Mutations in an antibody Fv modeled against a bacterial acyl carrier protein

A glutamine on one helix of the target, a bacterial acyl carrier protein, is the most distinctive residue of this site: two different VH loops hydrogen-bond to it in the starting design. All structures and binding effects described here are computed, and none is measured.

Target sequence: MDEPLFAAIRRIAADVFGVPVDQITPASSHDSIENWDSIHHLNLVLSLEHAFSVQFEPEQIQQMLSIDLVVRQVREAMARRDAGTSR

Starting design: VH: QVQLQQSGPGLVKPSQTLSLTCGISGDSISSSKYSWNWLRQSPSRGLEWLGRTRPGSGGSNDYAVSMKSRITINPDTSRNQFSLQLNSVTPEDTAVYYCARALELLPGLNDGYLDVWGRGTLVTVSS VL: QSVLTQPPSASGTPGQRVTISCSGSSSNIGKYLVNWYQQVPGKPPKLLIYYNSYRPSGVSDRFSGSKSGTSASLAISGLQSEDEADYYCEALDGSGITEVFGGGTKLTVL

The two are predicted to dock like this:
């Protein structure tokens, strides 16, 4: 787990879901966080797109089942973004 | 690329069973990304969602509450198709019937959107 | 269950901006995402806007969607004759299982 990236995503998720930051773990999921519903999932996606200057495809949004999977999707989107700008 | 092809009779007598089939080309019915849906459209009711099947993500079906007692949707993974059966039809069931693929927001949340549609099949329920 | 209310008709002249509303409740649009479909006569519906405001590839940026509270809106800028169609909003109802559609809006380009 990339600690700086996880820490940033953890803060964003806590803010979106309205829960304490320390309640968010890599295993936290839409099944374990009570108000992780459709609206909050979309708000999380929009906040991540803004914070990291990335854009997610619908299939990537669908794969954000847990915080560790969110981290993976953000990392992959940032790598794609950076490859397009550094080359 | 992905296409949905509908087949079935266009005329059904009252009290009989309406039966339609939707074939899928360019994709697999077993994909965990999608649900497979039946809808209908009539001048008096507009667009109505009838139900969905999800063979790729556990095989669960959902049906519209109003249709629940009369409707069955069956996936056939070996033929890459799914069917609609609607029992005990009346003239109020006259409509254009559509099959459609939906991409879901997140597994376990039913939110999604219907991205691929069949051409529609007019079914008339008349004596 | 839920009822999504759209005006039955809308009209505009070429180049104008037209807005089509979709009114729901706290149990449907207030909890769930809104999609929009365009239907040209004789053809099946076609996805136009998903997840309130996202536009699929191949859909003109003249189309935009938004949502506020229990209402959603589709805007069409730079109106063109090919925009003449029926437009439907769609969301889950309060059960979180059943998809419901608005009654549709027939757009006429004068």
């Amino acid at each position: 787990m990339d600690e700086p990236l996880f820490a940033a995503i953890r803060r964003i998720a806590a803010d979106v879901f309205g829960v304490p930051v320390d309640q968010i773990t890599p295993a936290s999921s839409h099944d374990s966080i009570e108000n992780w519903d459709s609206i909050h999932h979309l708000n999380l996606v929009l906040s991540l797109e803004h914070a990291f200057s990335v854009q997610f495809e619908p299939e990537q949004i669908q794969q954000m089942l847990s915080i560790d999977l969110v981290v993976r999707q953000v990392r992959e989107a940032m790598a794609r973004r950076d490859a397009g700008t550094s080359r | 690329q992905v296409q949905l092809q509908q087949s079935g009779p266009g005329l059904v007598k009252p009290s009989q069973t309406l039966s339609l089939t939707c074939g899928i080309s360019g994709d697999s019915i077993s994909s965990s990304k999608y649900s497979w849906n039946w809808l209908r459209q009539s001048p008096s009711r507009g667009l109505e969602w009838l139900g969905r099947t999800r063979p790729g993500s556990g095989g669960s079906n959902d049906y519209a509450v109003s249709m629940k007692s009369r409707i069955t949707i069956n996936p056939d993974t070996s033929r890459n198709q799914f069917s609609l059966q609607l029992n005990s039809v009346t003239p109020e069931d006259t409509a254009v019937y559509y099959c459609a693929r939906a991409l879901e927001l997140l597994p376990g949340l039913n939110d999604g959107y219907l991205d691929v549609w069949g051409r529609g099949t007019l079914v008339t329920v008349s004596s | 269950q839920s009822v999504l209310t759209q005006p039955p008709s809308a009209s505009g002249t070429p180049g104008q901006r037209v807005t089509i509303s979709c009114s729901g409740s706290s149990s449907n649009i207030g909890k769930y995402l809104v999609n929009w479909y365009q239907q040209v006569p004789g053809k099946p519906p076609k996805l136009l806007i998903y997840y309130n405001s996202y536009r699929p590839s191949g859909v003109s940026d003249r189309f935009s969607g938004s949502k506020s509270g229990t209402s959603a809106s589709l805007a069409i800028s730079g109106l063109q004759s090919e925009d003449e169609a029926d437009y439907y909003c769609e969301a889950l109802d309060g059960s979180g299982i059943t998809e419901v559609f608005g009654g549709g809006t027939k757009l006429t380009v004068l």

Numbering is sequential along each chain. Binder residues are labeled VH or VL, and unlabeled residues belong to the target. The glutamine is Gln62. VH CDR-H3 reaches from Pro58 and Gln62 across to His30, Ser38 and His41, while VL meets Leu42, Leu46, Glu49 and Pro58. Each step mutates the incumbent, the best design so far, and is compared with it.

1. VL L33Y replaces a CDR-L1 leucine that rests against Leu42. When modeled, the mutation appears to impair binding severely, and the starting design remains the incumbent. The variant has no reliable bound pose. A tyrosine ring may be too large for the space beside Leu42.

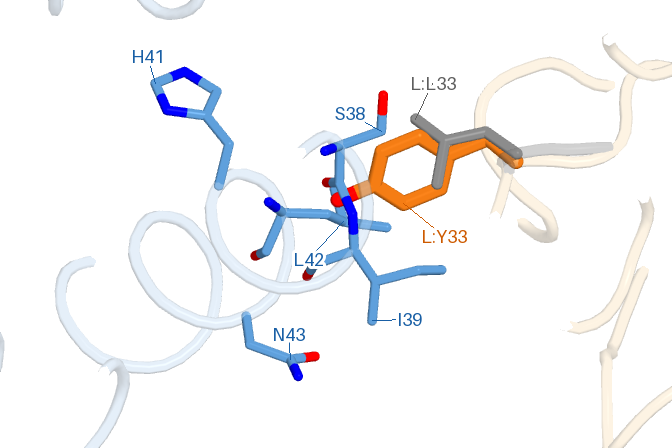
VL L33Y, laid onto the earlier design's pose near Ser38, Ile39, His41 and Leu42, with the old side chain in gray, the new one in orange and target residues in blue. Only one of the repeated predictions is pictured each time, with dashes for its possible hydrogen bonds; only those that persist from model to model count as bonds in the text.

2. VH A102L enlarges a CDR-H3 alanine that has no consistent contact with the target. If it were made, binding would probably improve, and the variant becomes the incumbent. The leucine has no consistent contact either, so any benefit is presumably indirect, perhaps through support of the loop.

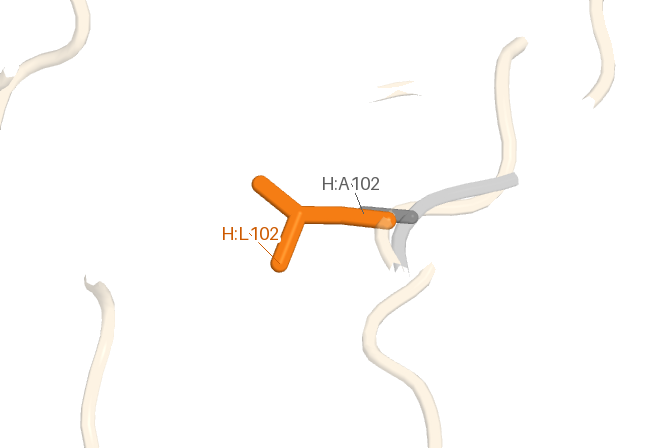
VH A102L, with no target residue close enough to be drawn.

3. VH L103F changes the next CDR-H3 residue, which lies against Pro58. The mutated binder is predicted to hold the target more tightly than the incumbent does, and replaces it. Phenylalanine keeps Pro58 and adds Glu59 and Gln62. Its broad ring probably covers both the proline and the nonpolar stems of the two polar side chains.

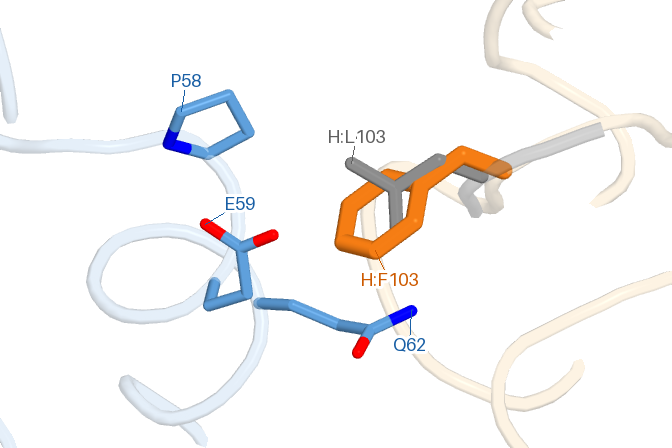
VH L103F with Pro58, Glu59 and Gln62.

4. VH S57G removes a CDR-H2 side chain that does not regularly touch the target. Once it is introduced, the computed interaction persists essentially unaltered, and the incumbent stays. Glycine also stays off the target, suggesting that the serine contributes little.

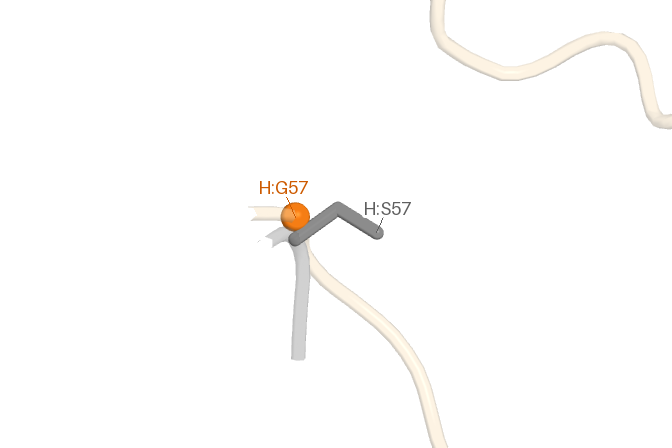
VH S57G, with no target residue near enough to show.

5. VL P56A replaces a CDR-L2 proline with no stable target contact. With this mutation, the binder is expected to bind about equally well, so it is not adopted. Alanine forms no stable contact, and the proline's rigidity seems dispensable here.

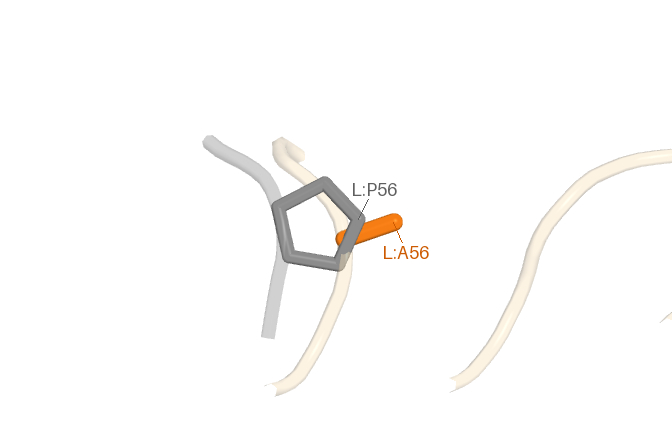
VL P56A, with no target residue within drawing range.

6. VH P55V and VH E104L are made together. The CDR-H2 proline has no persistent target contact, while the CDR-H3 glutamate forms a backbone hydrogen bond to Gln62. In the model, the pair appears to enhance binding, and both are carried forward. The valine stays off the target and the leucine retains the hydrogen bond. These contacts do not explain the gain, and neither mutation can be credited alone.

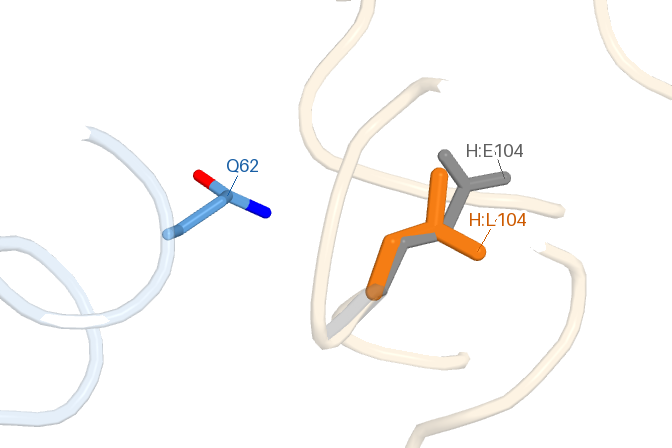
VH E104L with Gln62.

7. VH F103P replaces the ring covering Pro58, Glu59 and Gln62. If it were made, binding would probably be badly compromised, so the incumbent stands. Proline only grazes Gln62, although VH Leu106 gains Asp37 and VH Pro107 gains His30. The likely cost is lost packing, possibly compounded by a constrained backbone.

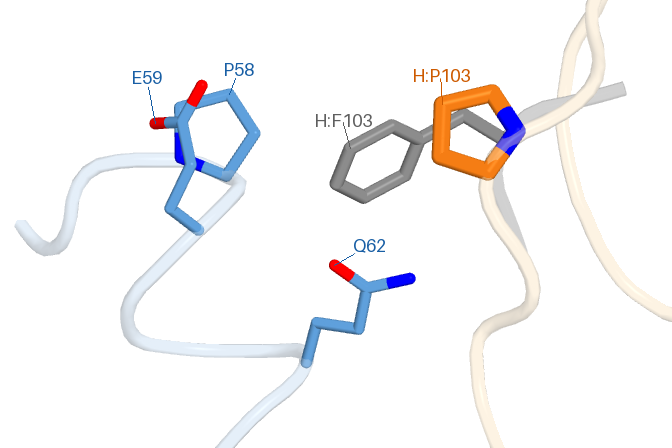
VH F103P with Pro58, Glu59 and Gln62.

8. VL N52K and VL Y54F both alter CDR-L2. The asparagine brushes Leu42, and the tyrosine contacts Leu42, Leu46 and Ile61 while hydrogen-bonding to Glu49. The double mutant is predicted to hold the target more loosely than the incumbent does, and is dropped. Lysine now sits against Leu42. Phenylalanine keeps both leucines but loses Ile61 and the hydrogen bond. The missing hydroxyl is a plausible cause, as is a charge beside Leu42, and this step cannot separate them.

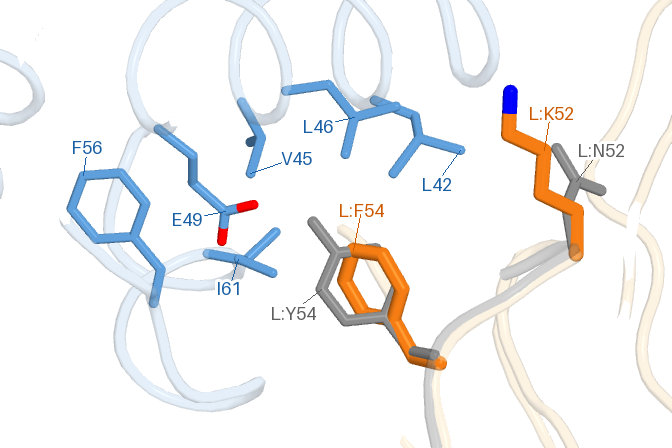
VL N52K and VL Y54F with Leu42, Leu46, Glu49 and Ile61.

9. VL Y50W enlarges a framework tyrosine that lies against Pro58. Once it is introduced, the modeled interaction weakens, and the tyrosine is retained. Tryptophan reaches Ile61 as well as Pro58, and VH Pro107 picks up Gln62. The added contacts do not account for the loss, though the larger ring may disturb the surrounding fit.

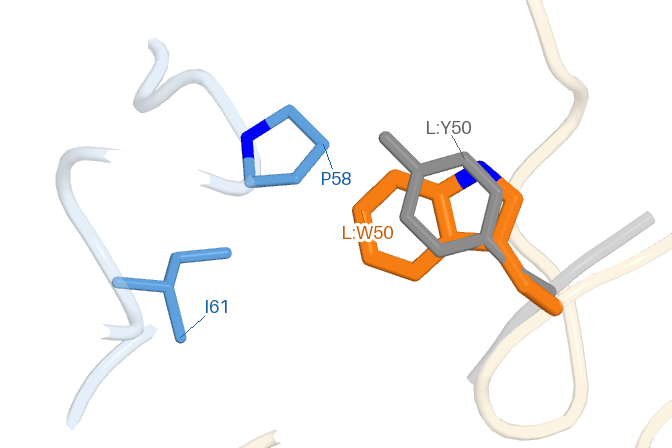
VL Y50W with Pro58 and Ile61.

10. VH F103D puts a carboxylate where phenylalanine meets Pro58, Glu59 and Gln62. The binder is expected to bind far worse, and the incumbent is unchanged. The aspartate and VL Tyr51 both hydrogen-bond to Gln62, and VH Pro107 gains His30. However, the ring's packing disappears, and VH Lys33 loses its backbone hydrogen bond and packing with Gln62. New polar bonds apparently cannot replace these, and the charge may be repelled by Glu59.

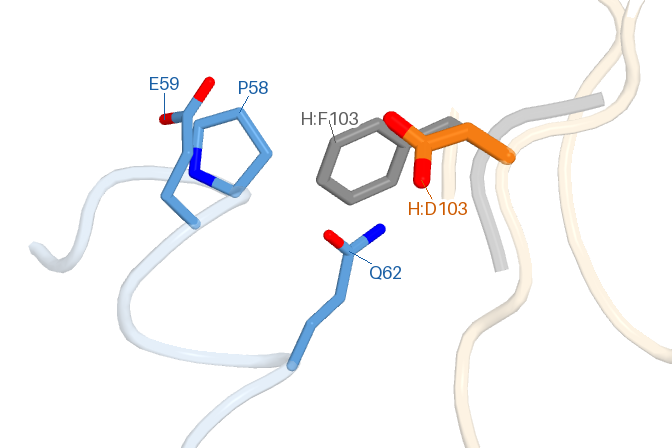
VH F103D with Pro58, Glu59 and Gln62.

11. VH L109Y replaces a CDR-H3 leucine that contacts His30. As modeled, it appears to impair binding greatly and is discarded. Tyrosine lies against Asp37 and Ser38 instead, and VL Lys31 settles against Ile39. The ring may not fit where leucine sits, and its new partners seem a poor exchange for His30.

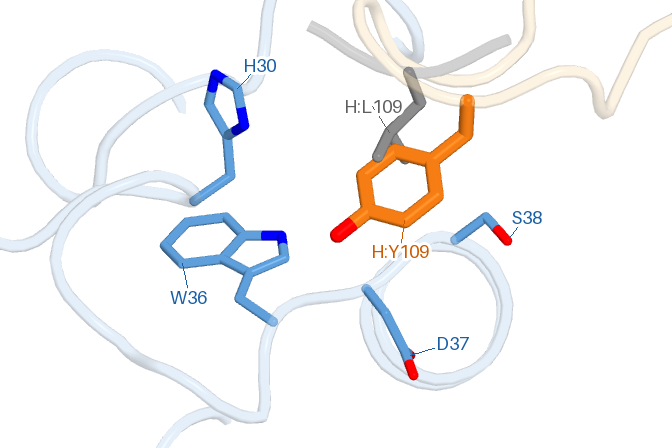
VH L109Y with His30, Trp36, Asp37 and Ser38.

12. VH F103I and VH D111E change two CDR-H3 residues: the phenylalanine over Pro58, Glu59 and Gln62, and an aspartate that both presses against and hydrogen-bonds to Ser38. If both were made, binding would probably suffer greatly, so neither is kept. Isoleucine only skims the ring's three partners. Glutamate preserves the hydrogen bond without the packing, and VH Pro107 gains Gln62. A looser fit at either position could be responsible.

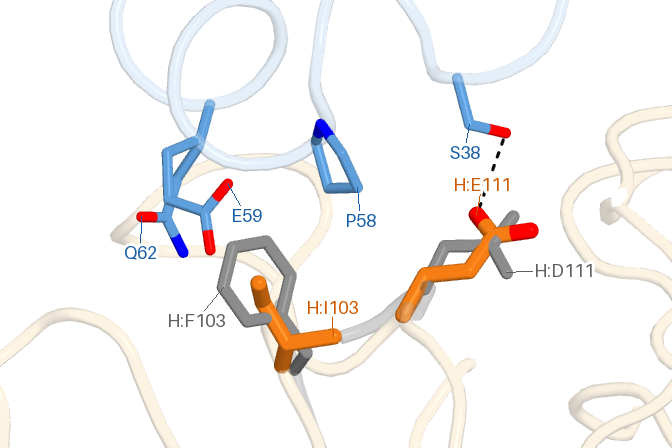
VH F103I and VH D111E with Ser38, Pro58, Glu59 and Gln62.

13. VH G108L adds a side chain to a CDR-H3 glycine in slight contact with His30. The variant is predicted to hold the target much more loosely than the incumbent does, and is set aside. Leucine contacts His30 and Leu65, which does not explain the decline. The loop may need a backbone conformation that glycine adopts more easily.

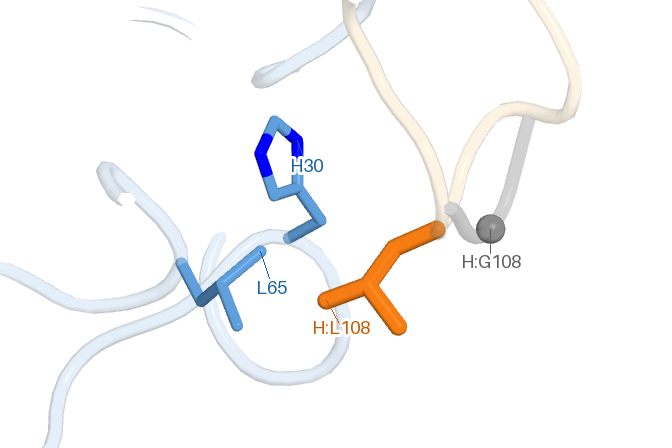
VH G108L with His30 and Leu65.

14. VH L104Q and VL K31Y replace the leucine with a backbone hydrogen bond to Gln62 and a CDR-L1 lysine that grazes Ser38 and Ile39. Once both are introduced, the computed interaction weakens sharply, and the incumbent stays. The backbone bond survives, tyrosine hydrogen-bonds to Asp37 and rests on Ile39, and VH Pro107 gains Gln62. The contacts reveal neither the cause nor which mutation is responsible.

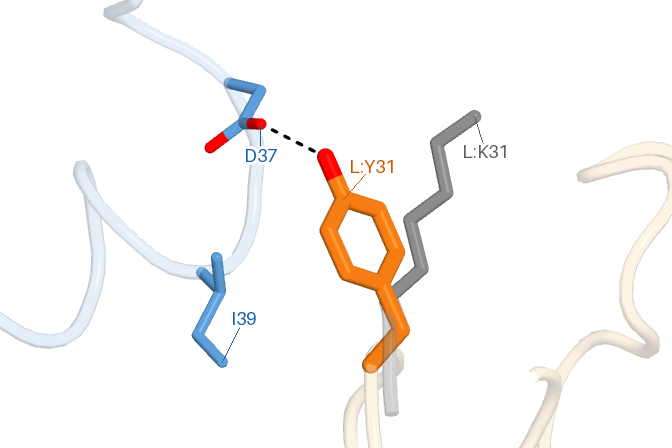
VL K31Y with Asp37 and Ile39.

15. VH L104F and VH D111L alter the CDR-H3 residues hydrogen-bonded to Gln62 and Ser38, respectively. With both, the binder is expected to bind far worse, and the pair is rejected. No dependable pose emerges. Added bulk at the first position or lost polarity at the second could be the reason.

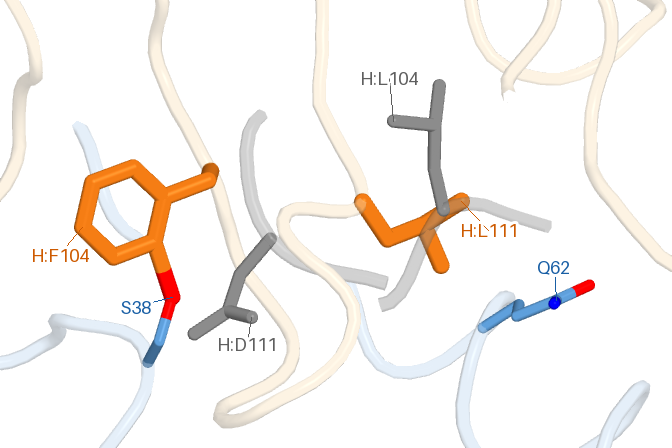
VH L104F and VH D111L with Ser38 and Gln62.

16. VH D111L alone replaces the aspartate that packs against and hydrogen-bonds to Ser38. In the model, it appears to impair binding severely, and the aspartate stays. Leucine still touches Ser38 but cannot hydrogen-bond through its side chain. New contacts from VH Pro107 to Gln62, VH Leu109 to Ser38 and VL Tyr32 to Ile39 do not compensate, suggesting that the serine needs a polar partner. This mutation could suffice for the loss in step 15, leaving the effect of VH L104F unresolved.

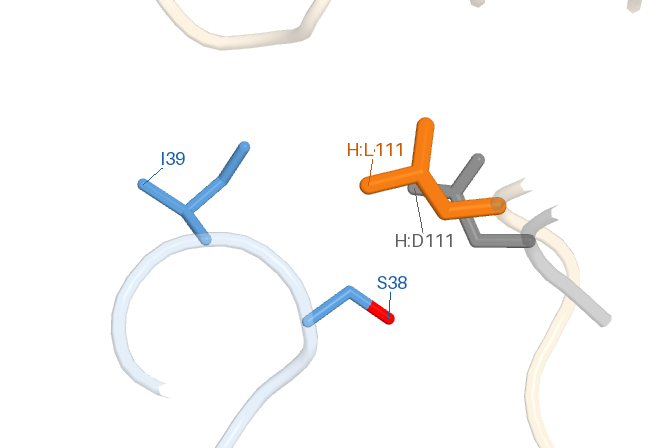
VH D111L with Ser38 and Ile39.

17. VH L105Y replaces a CDR-H3 leucine seated against Ser38 and His41. If it were made, binding would probably be heavily compromised, and the incumbent is retained. Tyrosine loses Ser38 and only brushes His41 and Gln62, while VH Pro107 gains Gln62. The ring is likely too long for the leucine's niche.

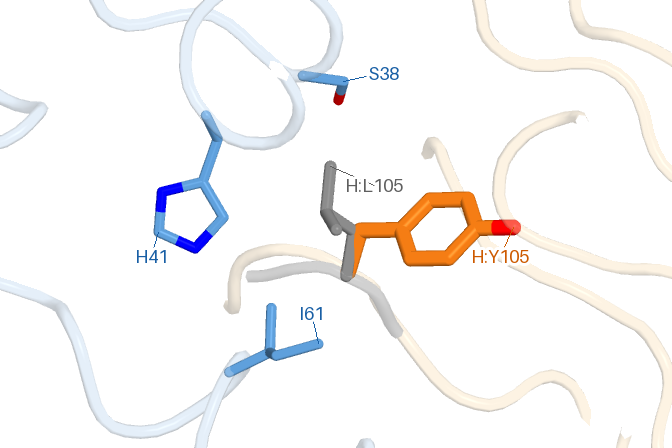
VH L105Y with Ser38, His41 and Ile61.

The best design overall comes from step 6 and carries VH P55V, A102L, L103F and E104L, with VL unchanged. It has a confidently modeled interface and is predicted to bind far better than the starting design.

Final design: VH: QVQLQQSGPGLVKPSQTLSLTCGISGDSISSSKYSWNWLRQSPSRGLEWLGRTRVGSGGSNDYAVSMKSRITINPDTSRNQFSLQLNSVTPEDTAVYYCARLFLLLPGLNDGYLDVWGRGTLVTVSS VL: QSVLTQPPSASGTPGQRVTISCSGSSSNIGKYLVNWYQQVPGKPPKLLIYYNSYRPSGVSDRFSGSKSGTSASLAISGLQSEDEADYYCEALDGSGITEVFGGGTKLTVL

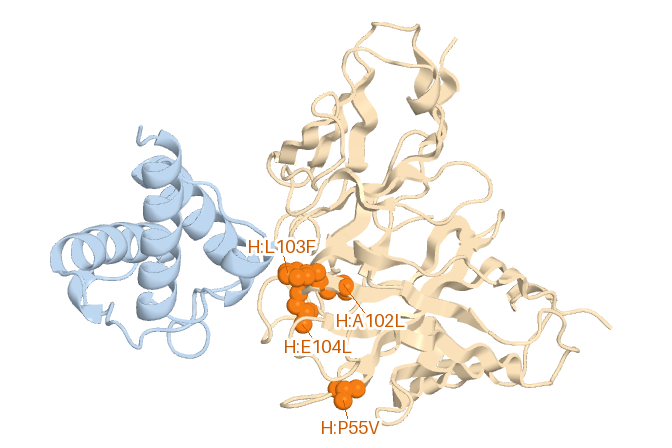
The final complex, with the target in pale blue, the binder in pale orange and side chains that differ from the start as orange spheres.

For this target, the predictions favor an aromatic ring at VH 103 over Pro58, Glu59 and Gln62, with backbone hydrogen bonds to Gln62 from VH 33 and 104. They favor leucines at VH 105 against Ser38 and His41, at VH 109 against His30, and at VL 33 against Leu42. Aspartate suits VH 111 beside Ser38, glycine suits VH 108, and tyrosine suits VL 50 on Pro58. Tyrosine at VL 54 combines hydrophobic packing with a hydrogen bond to Glu49, though it is never varied alone. VH Leu106 and Pro107 complete the interface but are untested, and leucine at VH 102 appears to help indirectly.

The predictions disfavor tyrosine at VH 105, VH 109 or VL 33, tryptophan at VL 50, proline or aspartate at VH 103, and leucine at VH 108 or 111. Extra contacts alone are a poor guide, since several variants gain them while their predicted binding declines.